Fitting a nanobody to the copper chaperone CopZ

A protein surface that mixes positive charge with exposed hydrocarbon makes two demands on a binder. Charged groups need partners that repay the cost of shedding water, while oily side chains need a close-fitting cover. The copper chaperone CopZ, from an unclassified Chloroflexota bacterium, posed both problems, with arginine and lysine along its strands and a tail that mixed further charges with leucine and isoleucine.

The target sequence was: MSATSPTEETVRFPVRGMTCGSCVNRIMRAVGRIDGVTKVRVDLVGETTTVRREPALVSNAVLAAAVAEAGYDADLDAAEVIARGVDRSLLDRILGRS

The starting nanobody was: QVQLVESGGGLVQAGGSLRLSCAASGSILDFDVMGWYRQAPGKQRELVAVINTEGITKYADSVEGRSTISSDNAKNTVYLQLSSLKPEDTAVYYCNAMDVYIGRGLEIEGYWGQGTQVTVSS

Here is the predicted structure of the unmutated complex.
Amino acid sequence: MSATSPTEETVRFPVRGMTCGSCVNRIMRAVGRIDGVTKVRVDLVGETTTVRREPALVSNAVLAAAVAEAGYDADLDAAEVIARGVDRSLLDRILGRS
Amino acid sequence: QVQLVESGGGLVQAGGSLRLSCAASGSILDFDVMGWYRQAPGKQRELVAVINTEGITKYADSVEGRSTISSDNAKNTVYLQLSSLKPEDTAVYYCNAMDVYIGRGLEIEGYWGQGTQVTVSS
């Protein structure tokens, strides 16, 4: 029985009710303690949270529940799944080449 | 929250070389791309070189053939080796750690160091 390689993905979703810096810490703690979450970024001004997670371990429902437990409202229906990995072609785009 | 600290800048004569270092407070493998930018007086900040987590590198045309970006993942440090330096290479050099998002378009979220001054005299 071999372990499968983790297949991380990044999801960004709106979060309502974030009004201060302590909101950031609460969400980061609540989401960051979930098994399978490796990175959490909270954008207070943009009113979003970005999460790097193993989707087999961490569903959108789990993310929404953790944010709700922290006292905020996550809109996972508006979530955007963001690809990760920057190959040679994307490095050229970052440099401003086609 | 990562902190990036650049070092290795200074005054060098034209034709000389410098090695710039960027020490990160955490793992550089947590980012999609590490890069070096520079900003000369009165000019816009421009990208110099980038490296991804697999070690693939790309360079701006202005420094290709005269620069090498590399990483030491165990030390959480990225380097920029500059050679055959010219007075027009005079700038503040900034390290940049980038998360790259590909939704409907390309979106980059970056973290910056405070910069290190490179001055090339004739």
């Amino acid at each position: 029985m071999s372990a499968t390689s983790p297949t991380e993905e990044t999801v960004r979703f709106p979060v309502r009710g974030m009004t201060c810096g302590s909101c950031v810490n609460r969400i980061m703690r609540a989401v960051g303690r979930i098994d399978g979450v490796t990175k959490v970024r909270v954008d207070l001004v943009g009113e979003t949270t970005t999460v790097r997670r193993e989707p087999a371990l961490v569903s959108n429902a789990v993310l929404a529940a953790a944010v709700a437990e922290a006292g905020y409202d996550a809109d996972l229906d508006a979530a955007e799944v963001i690809a990760r990995g920057v190959d040679r072609s994307l490095l050229d785009r970052i440099l401003g080449r086609s | 929250q990562v902190q990036l600290v650049e070092s290795g800048g200074g005054l060098v004569q034209a034709g000389g070389s410098l090695r710039l270092s960027c020490a990160a407070s955490g793992s550089i493998l947590d980012f999609d791309v590490m890069g070096w930018y520079r900003q000369a007086p009165g000019k816009q900040r421009e990208l110099v070189a980038v490296i991804n987590t697999e070690g693939i590198t790309k360079y701006a045309d202005s420094v290709e053939g005269r620069s090498t970006i590399s990483s030491d993942n165990a030390k959480n440090t990225v380097y920029l080796q500059l050679s055959s330096l010219k007075p027009e290479d005079t700038a503040v050099y900034y390290c940049n750690a980038m998360d790259v998002y590909i939704g409907r378009g390309l979106e980059i979220e970056g973290y910056w160091g405070q910069g290190t001054q490179v001055t090339v005299s004739s």

Every structure and binding outcome described here was predicted by computer, and none was measured. Residues are numbered sequentially along each chain, not by an antibody scheme. A script chose the substitutions, which fell in the binding loops CDR1, CDR2 and CDR3, and applied them to the best design so far, called the current lead. The starting nanobody could not be placed reliably on CopZ, so its residues had no assignable contacts.

The first trial put glutamine in place of Asp32 in CDR1 and arginine in place of Ile102 in CDR3. Predicted affinity decreased. No dependable binding geometry emerged that could explain why.

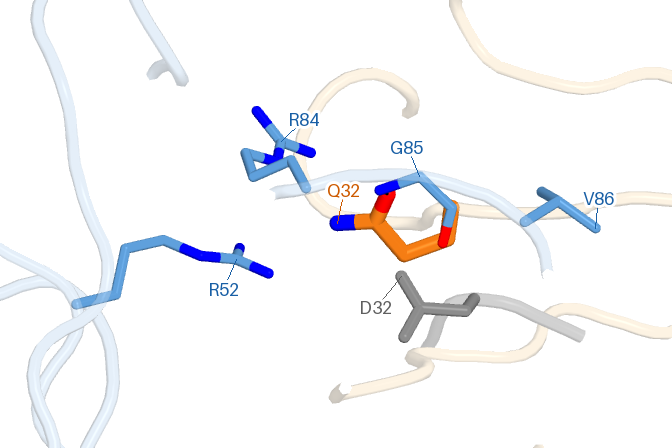
Glutamine in place of binder Asp32, with the old side chain in gray, the new one in orange, and target Arg52, Arg84, Gly85 and Val86 in blue. These views use one predicted model apiece and draw its polar contacts as dashes; the description keeps to bonds found in a majority of the models.

The second trial, again from the starting sequence, used glycine in place of Asn52 in CDR2 and lysine in place of Leu106 in CDR3. This pair was predicted to be deleterious. The nanobody's position remained uncertain, leaving no contacts to interpret.

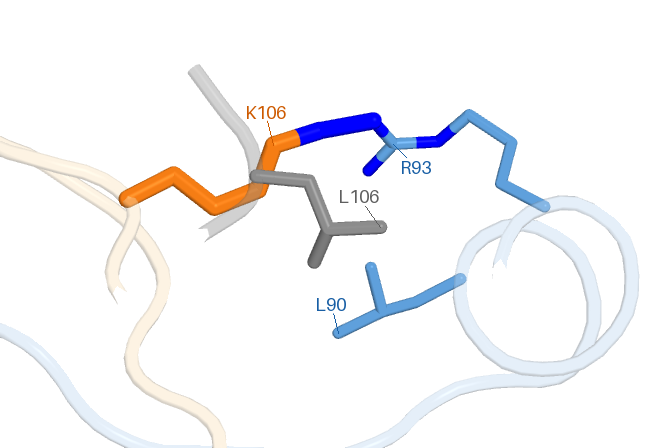
Lysine in place of binder Leu106 near target Leu90 and Arg93, with the old binder superimposed on the new pose.

In the third trial, the starting nanobody received arginine in place of Asp32 and asparagine in place of Tyr101 in CDR3. Predicted affinity fell, and the model was again too uncertain to suggest a cause.

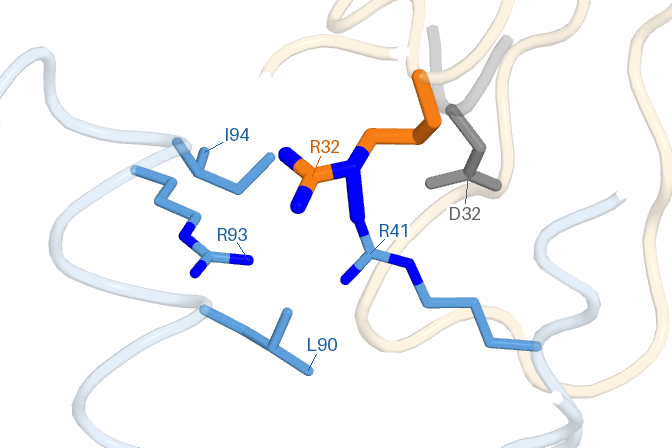
Arginine in place of binder Asp32 near target Arg41, Leu90, Arg93 and Ile94, with the old binder superimposed on the new pose.

The fourth trial combined serine in place of Leu29 in CDR1, serine in place of Lys58 in CDR2 and arginine in place of Ile102. Predicted affinity increased, and this design became the current lead, now with a defined interface. Binder Arg102 lay against target Ala83 and Leu90 and hydrogen-bonded to the backbone of target Arg84 and Gly85. Binder Ser58 met target Leu91 and hydrogen-bonded to target Asp92, while binder Ser29 grazed target Arg84.

Arginine is a good donor to backbone carbonyls, and removing a lysine may have eased repulsion from the basic tail. Arg102 had also appeared in the first trial, however, so its presence alone did not guarantee a gain.

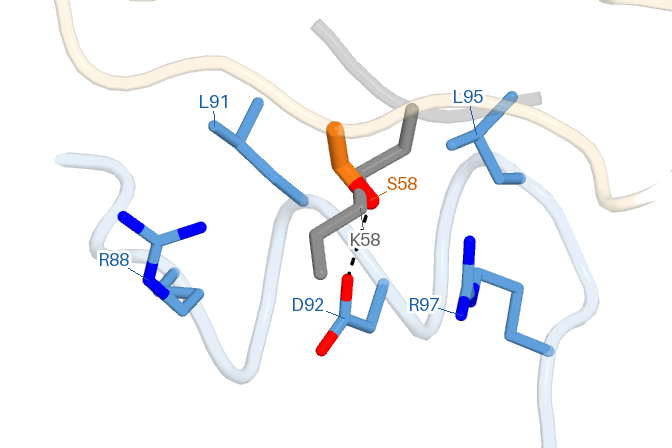
Serine in place of binder Lys58, with target Arg88, Leu91, Asp92, Leu95 and Arg97.

The fifth trial altered CDR3, with leucine in place of Arg102, tyrosine in place of Gly103 and tryptophan in place of Glu107. Arg102 had held the target loop, Gly103 had brushed target Glu80 and Ile82, and Glu107 had formed a salt bridge with target Arg12. The set was predicted to be strongly deleterious and was discarded. No reliable placement survived, plausibly because polar partners were lost just as bulky rings were added.

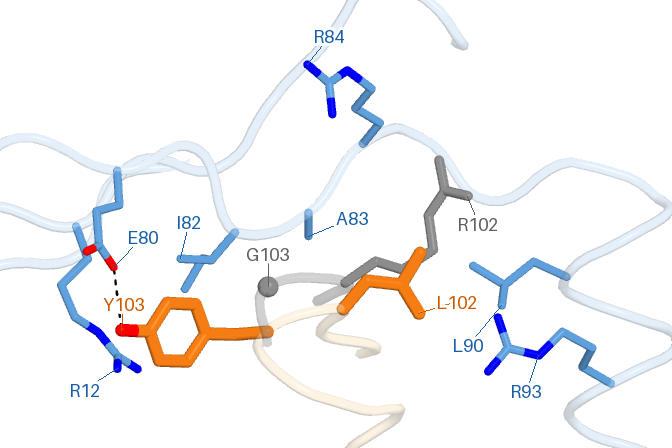
Leucine in place of binder Arg102 and tyrosine in place of Gly103, with target residues including Glu80, Ile82, Ala83 and Leu90.

Next came proline in place of Val50 in CDR2, leucine in place of Ser58 and arginine in place of Tyr101. Val50 had covered target Leu91 and Leu95, Ser58 had met target Leu91 and Asp92, and Tyr101 had rested on target Thr50 and Ile82. Predicted affinity decreased sharply, and the complex lost its definition. Proline may have distorted the backbone, or the new charge may have suited the tyrosine's site poorly.

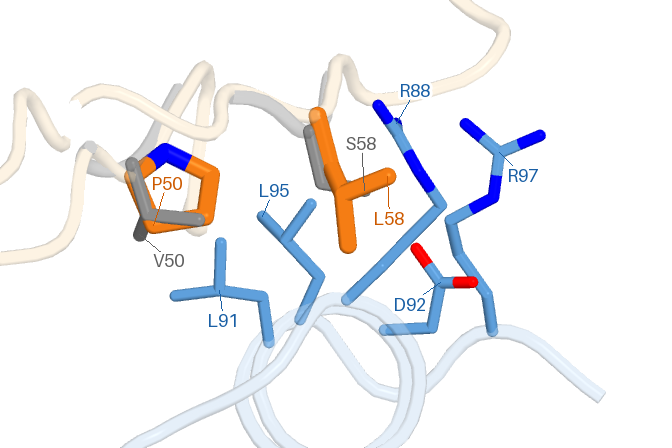
Leucine in place of binder Ser58 and proline in place of Val50, overlaid on the earlier pose beside target Leu91, Asp92 and Leu95.

The seventh trial put proline in place of Arg102 and phenylalanine in place of Leu106. Both old residues had leaned on target Leu90, and the arginine had also bonded to the target backbone. A large decrease in predicted affinity followed, with no trustworthy geometry. Proline's inability to donate hydrogen bonds could account for this, though so could crowding by phenylalanine.

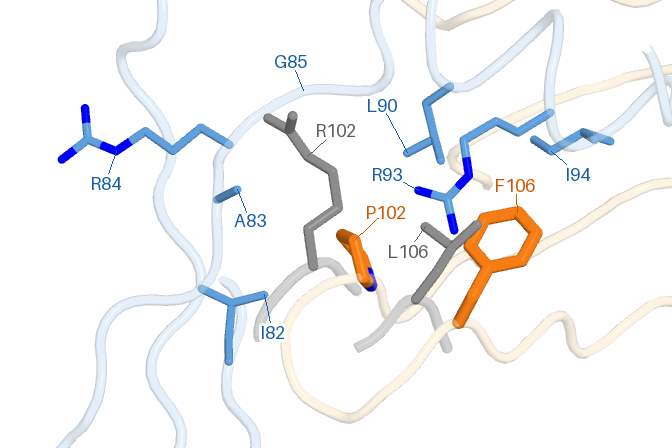
Proline in place of binder Arg102 and phenylalanine in place of Leu106, with target residues including Ala83, Arg84, Gly85 and Leu90.

The eighth trial used serine in place of Gly103, which had skimmed target Glu80 and Ile82, and tyrosine in place of Glu109, a CDR3 residue that had lain against target Arg41 in a salt bridge. The pair was predicted to be beneficial and was carried forward. Tyr109 still rested on target Arg41, and Ser103 lightly touched target Arg12 and Ile82. Binder Arg102 gained a backbone-to-backbone hydrogen bond with target Ala83, although binder Ser58 lost its packing against target Leu91. An aromatic ring can pair well with arginine, and serine may have steadied the loop, but the effects were not separated.

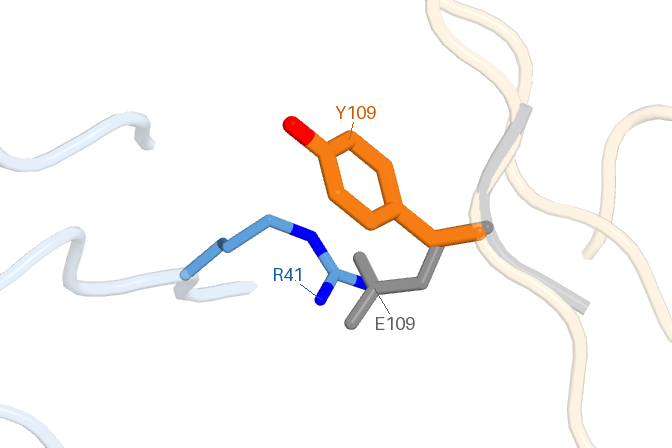
Tyrosine in place of binder Glu109, beside target Arg41.

The ninth trial introduced alanine in place of Ile28, a CDR1 residue without a consistent contact, and glutamate in place of Asp99, a CDR3 residue salt-bridged to target Lys39. Predicted affinity rose, and both substitutions joined the current lead. Glu99 bridged to target Lys39 and Arg41, probably helped by its longer reach, while Ala28 grazed target Thr38 and Lys39. Elsewhere, binder Asp30 gained a salt bridge with target Arg84, and some packing on the target helix was lost.

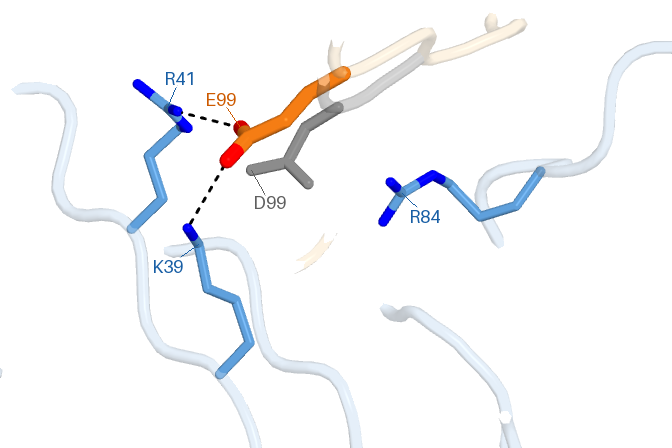
Glutamate in place of binder Asp99, with target Lys39, Arg41 and Arg84.

The tenth trial put tyrosine in place of Arg102, which had gripped the target loop from Ala83 to Gly85, and histidine in place of Arg104, which had no lasting partner. This was predicted to be deleterious. Tyr102 preserved the packing and the backbone bond to target Ala83, but not the bonds to target Arg84 and Gly85. His104 only brushed target Glu80. Packing alone therefore seemed an incomplete replacement for arginine's polar tip.

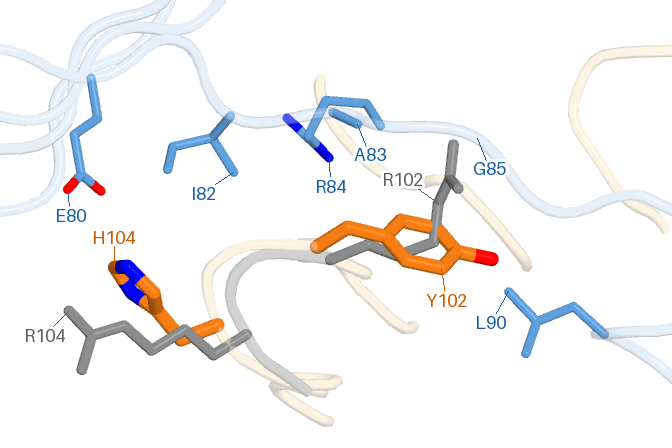
Tyrosine in place of binder Arg102 and histidine in place of Arg104, with target residues including Glu80, Ala83, Arg84 and Gly85.

Then came proline in place of Phe31 in CDR1 and leucine in place of Tyr101. Phe31 had just reached target Met1, whereas Tyr101 had spread across target Thr10, Thr50, Ile82 and Arg84. Predicted affinity decreased. Pro31 settled against target Met1, but Leu101 missed the threonines, and binder Asp30 lost its salt bridge with target Arg84. Leucine was perhaps too small to fill the site, although proline may also have shifted CDR1.

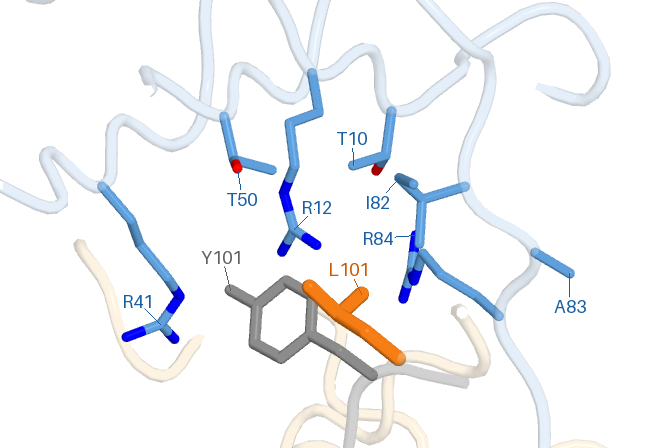
Leucine in place of binder Tyr101, with target residues including Thr10, Thr50, Ile82 and Arg84.

The twelfth trial used proline in place of the unengaged Arg104 and aspartate in place of Glu107, the partner of target Arg12. Together they were predicted to be deleterious, so the current lead stood. Asp107 kept the salt bridge and Pro104 grazed target Glu80, leaving the loss unexplained by contacts.

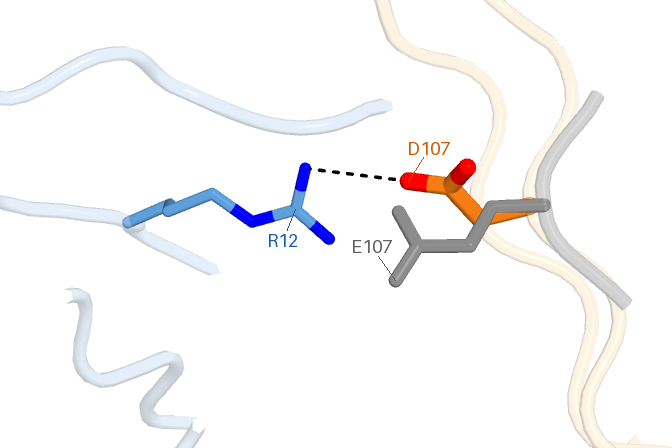
Aspartate in place of binder Glu107, beside target Arg12.

The thirteenth trial put glutamine in place of Asp32, aspartate in place of Glu54 in CDR2 and serine in place of Arg104. Only Asp32 had held the target steadily, through a salt bridge with target Arg84 and a hydrogen bond to the backbone of target Gly85. Predicted affinity increased, and all three were kept. Gln32 lay along target Arg84 and hydrogen-bonded to it, while Asp54 and Ser104 remained unengaged. Binder Ile51 and Ile56 gained packing on target Met1 and Asp87, respectively, though binder Arg102 lost its bond to target Arg84.

Removing a positive charge near a basic target may have helped. Gln32 had been part of the unfavorable first trial, so any benefit from it may have depended on its surroundings.

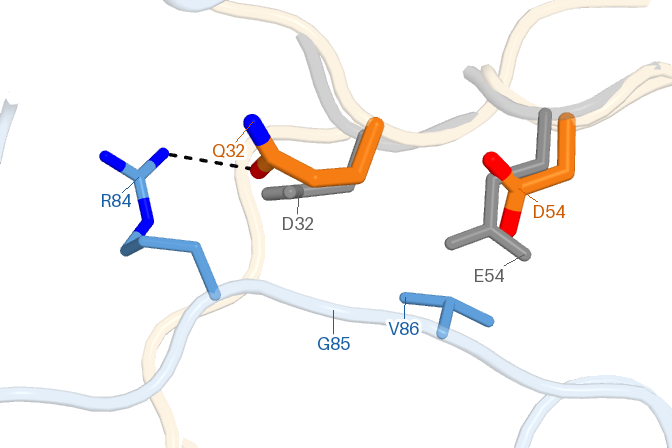
Glutamine in place of binder Asp32 and aspartate in place of Glu54, with target Arg84, Gly85 and Val86.

The fourteenth trial used phenylalanine in place of both Val100 and Tyr101, and leucine in place of Arg102. Val100 had touched target Val86 and bonded through its backbone to target Arg84, Tyr101 had spanned the target strands and loop, and Arg102 had held that loop's backbone. Predicted affinity dropped steeply, and the nanobody could no longer be placed with confidence. Extra bulk at position 100 and the loss of polar groups beside it were both plausible causes.

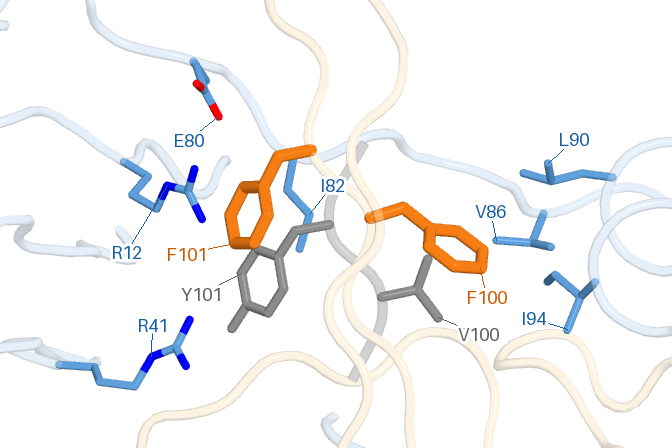
Phenylalanine in place of binder Val100 and Tyr101, with target residues including Ile82, Val86, Leu90 and Ile94.

The fifteenth trial introduced alanine in place of Asp30 in CDR1 and glutamate in place of Tyr59 in CDR2. Asp30 had touched target Lys39 and formed salt bridges with target Arg52 and Arg84, while the backbone of Tyr59 had bonded to target Arg97. The pair was predicted to be strongly deleterious, with no dependable complex remaining. Removing an acid from that basic cluster was probably costly, though the tyrosine ring may also have supported the nanobody's structure.

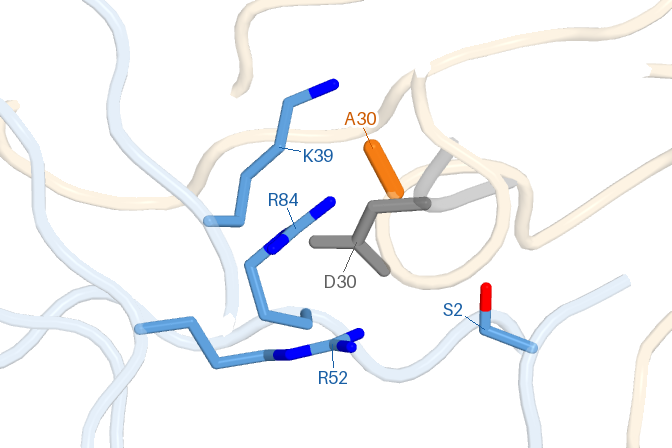
Alanine in place of binder Asp30, overlaid on the earlier pose with target Ser2, Lys39, Arg52 and Arg84.

The sixteenth trial put asparagine in place of Asp30 and tryptophan in place of both Tyr101 and Tyr111. Asp30 had occupied the basic cluster, Tyr101 the patch around target Ile82, and Tyr111 in CDR3 had hydrogen-bonded to target Arg41. Predicted affinity decreased greatly. Asn30 lay on target Ile82 without salt bridges, and Trp111 had no stable contact. Trp101 spread over target Thr10 to Arg12 and Glu80 to Ile82, while binder Gln32 left target Arg84. The lost charge and larger rings may have shifted the interface into a less favorable arrangement.

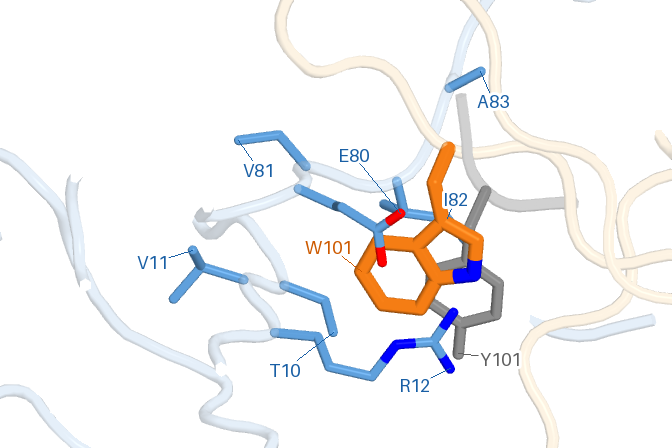
Tryptophan in place of binder Tyr101, with target residues including Thr10, Val11, Arg12, Glu80 and Ile82.

The best design overall came from the thirteenth trial, and its predicted affinity was far above that of the start. It carried the new residues Ala28, Ser29, Gln32, Asp54, Ser58, Glu99, Arg102, Ser103, Ser104 and Tyr109.

Its sequence was: QVQLVESGGGLVQAGGSLRLSCAASGSASDFQVMGWYRQAPGKQRELVAVINTDGITSYADSVEGRSTISSDNAKNTVYLQLSSLKPEDTAVYYCNAMEVYRSSGLEIYGYWGQGTQVTVSS

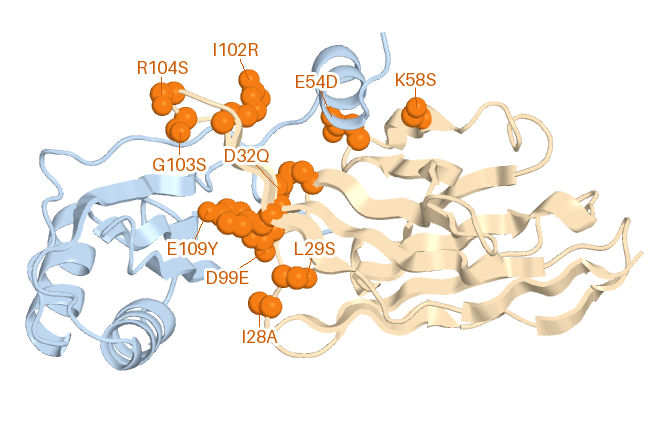
The whole final complex, with CopZ in pale blue, the nanobody in pale orange and side chains that differ from the start as orange spheres.

The predictions favored a binder that met CopZ's positive charges with well-placed acids: Asp30 for target Arg52 and Arg84, Glu99 for target Lys39 and Arg41, Glu107 for target Arg12, and framework Asp61 for target Arg97. Neutral binder residues such as Gln32 and Tyr109 served alongside them. In CDR3, the preferred pair was tyrosine at 101, covering the target strands and loop, and arginine at 102, bonding to the loop's backbone. The oily face of the target helix was covered by binder Val33, Leu47, Val50, Met98, Leu106 and Ile108.

Because substitutions always came in groups, each preference remained an inference. On that basis, the predictions favored keeping the hydrophobic cover and the charge at position 30, and avoiding proline at the loop positions tested or the replacement of Tyr101 and Arg102, even by larger or oilier side chains.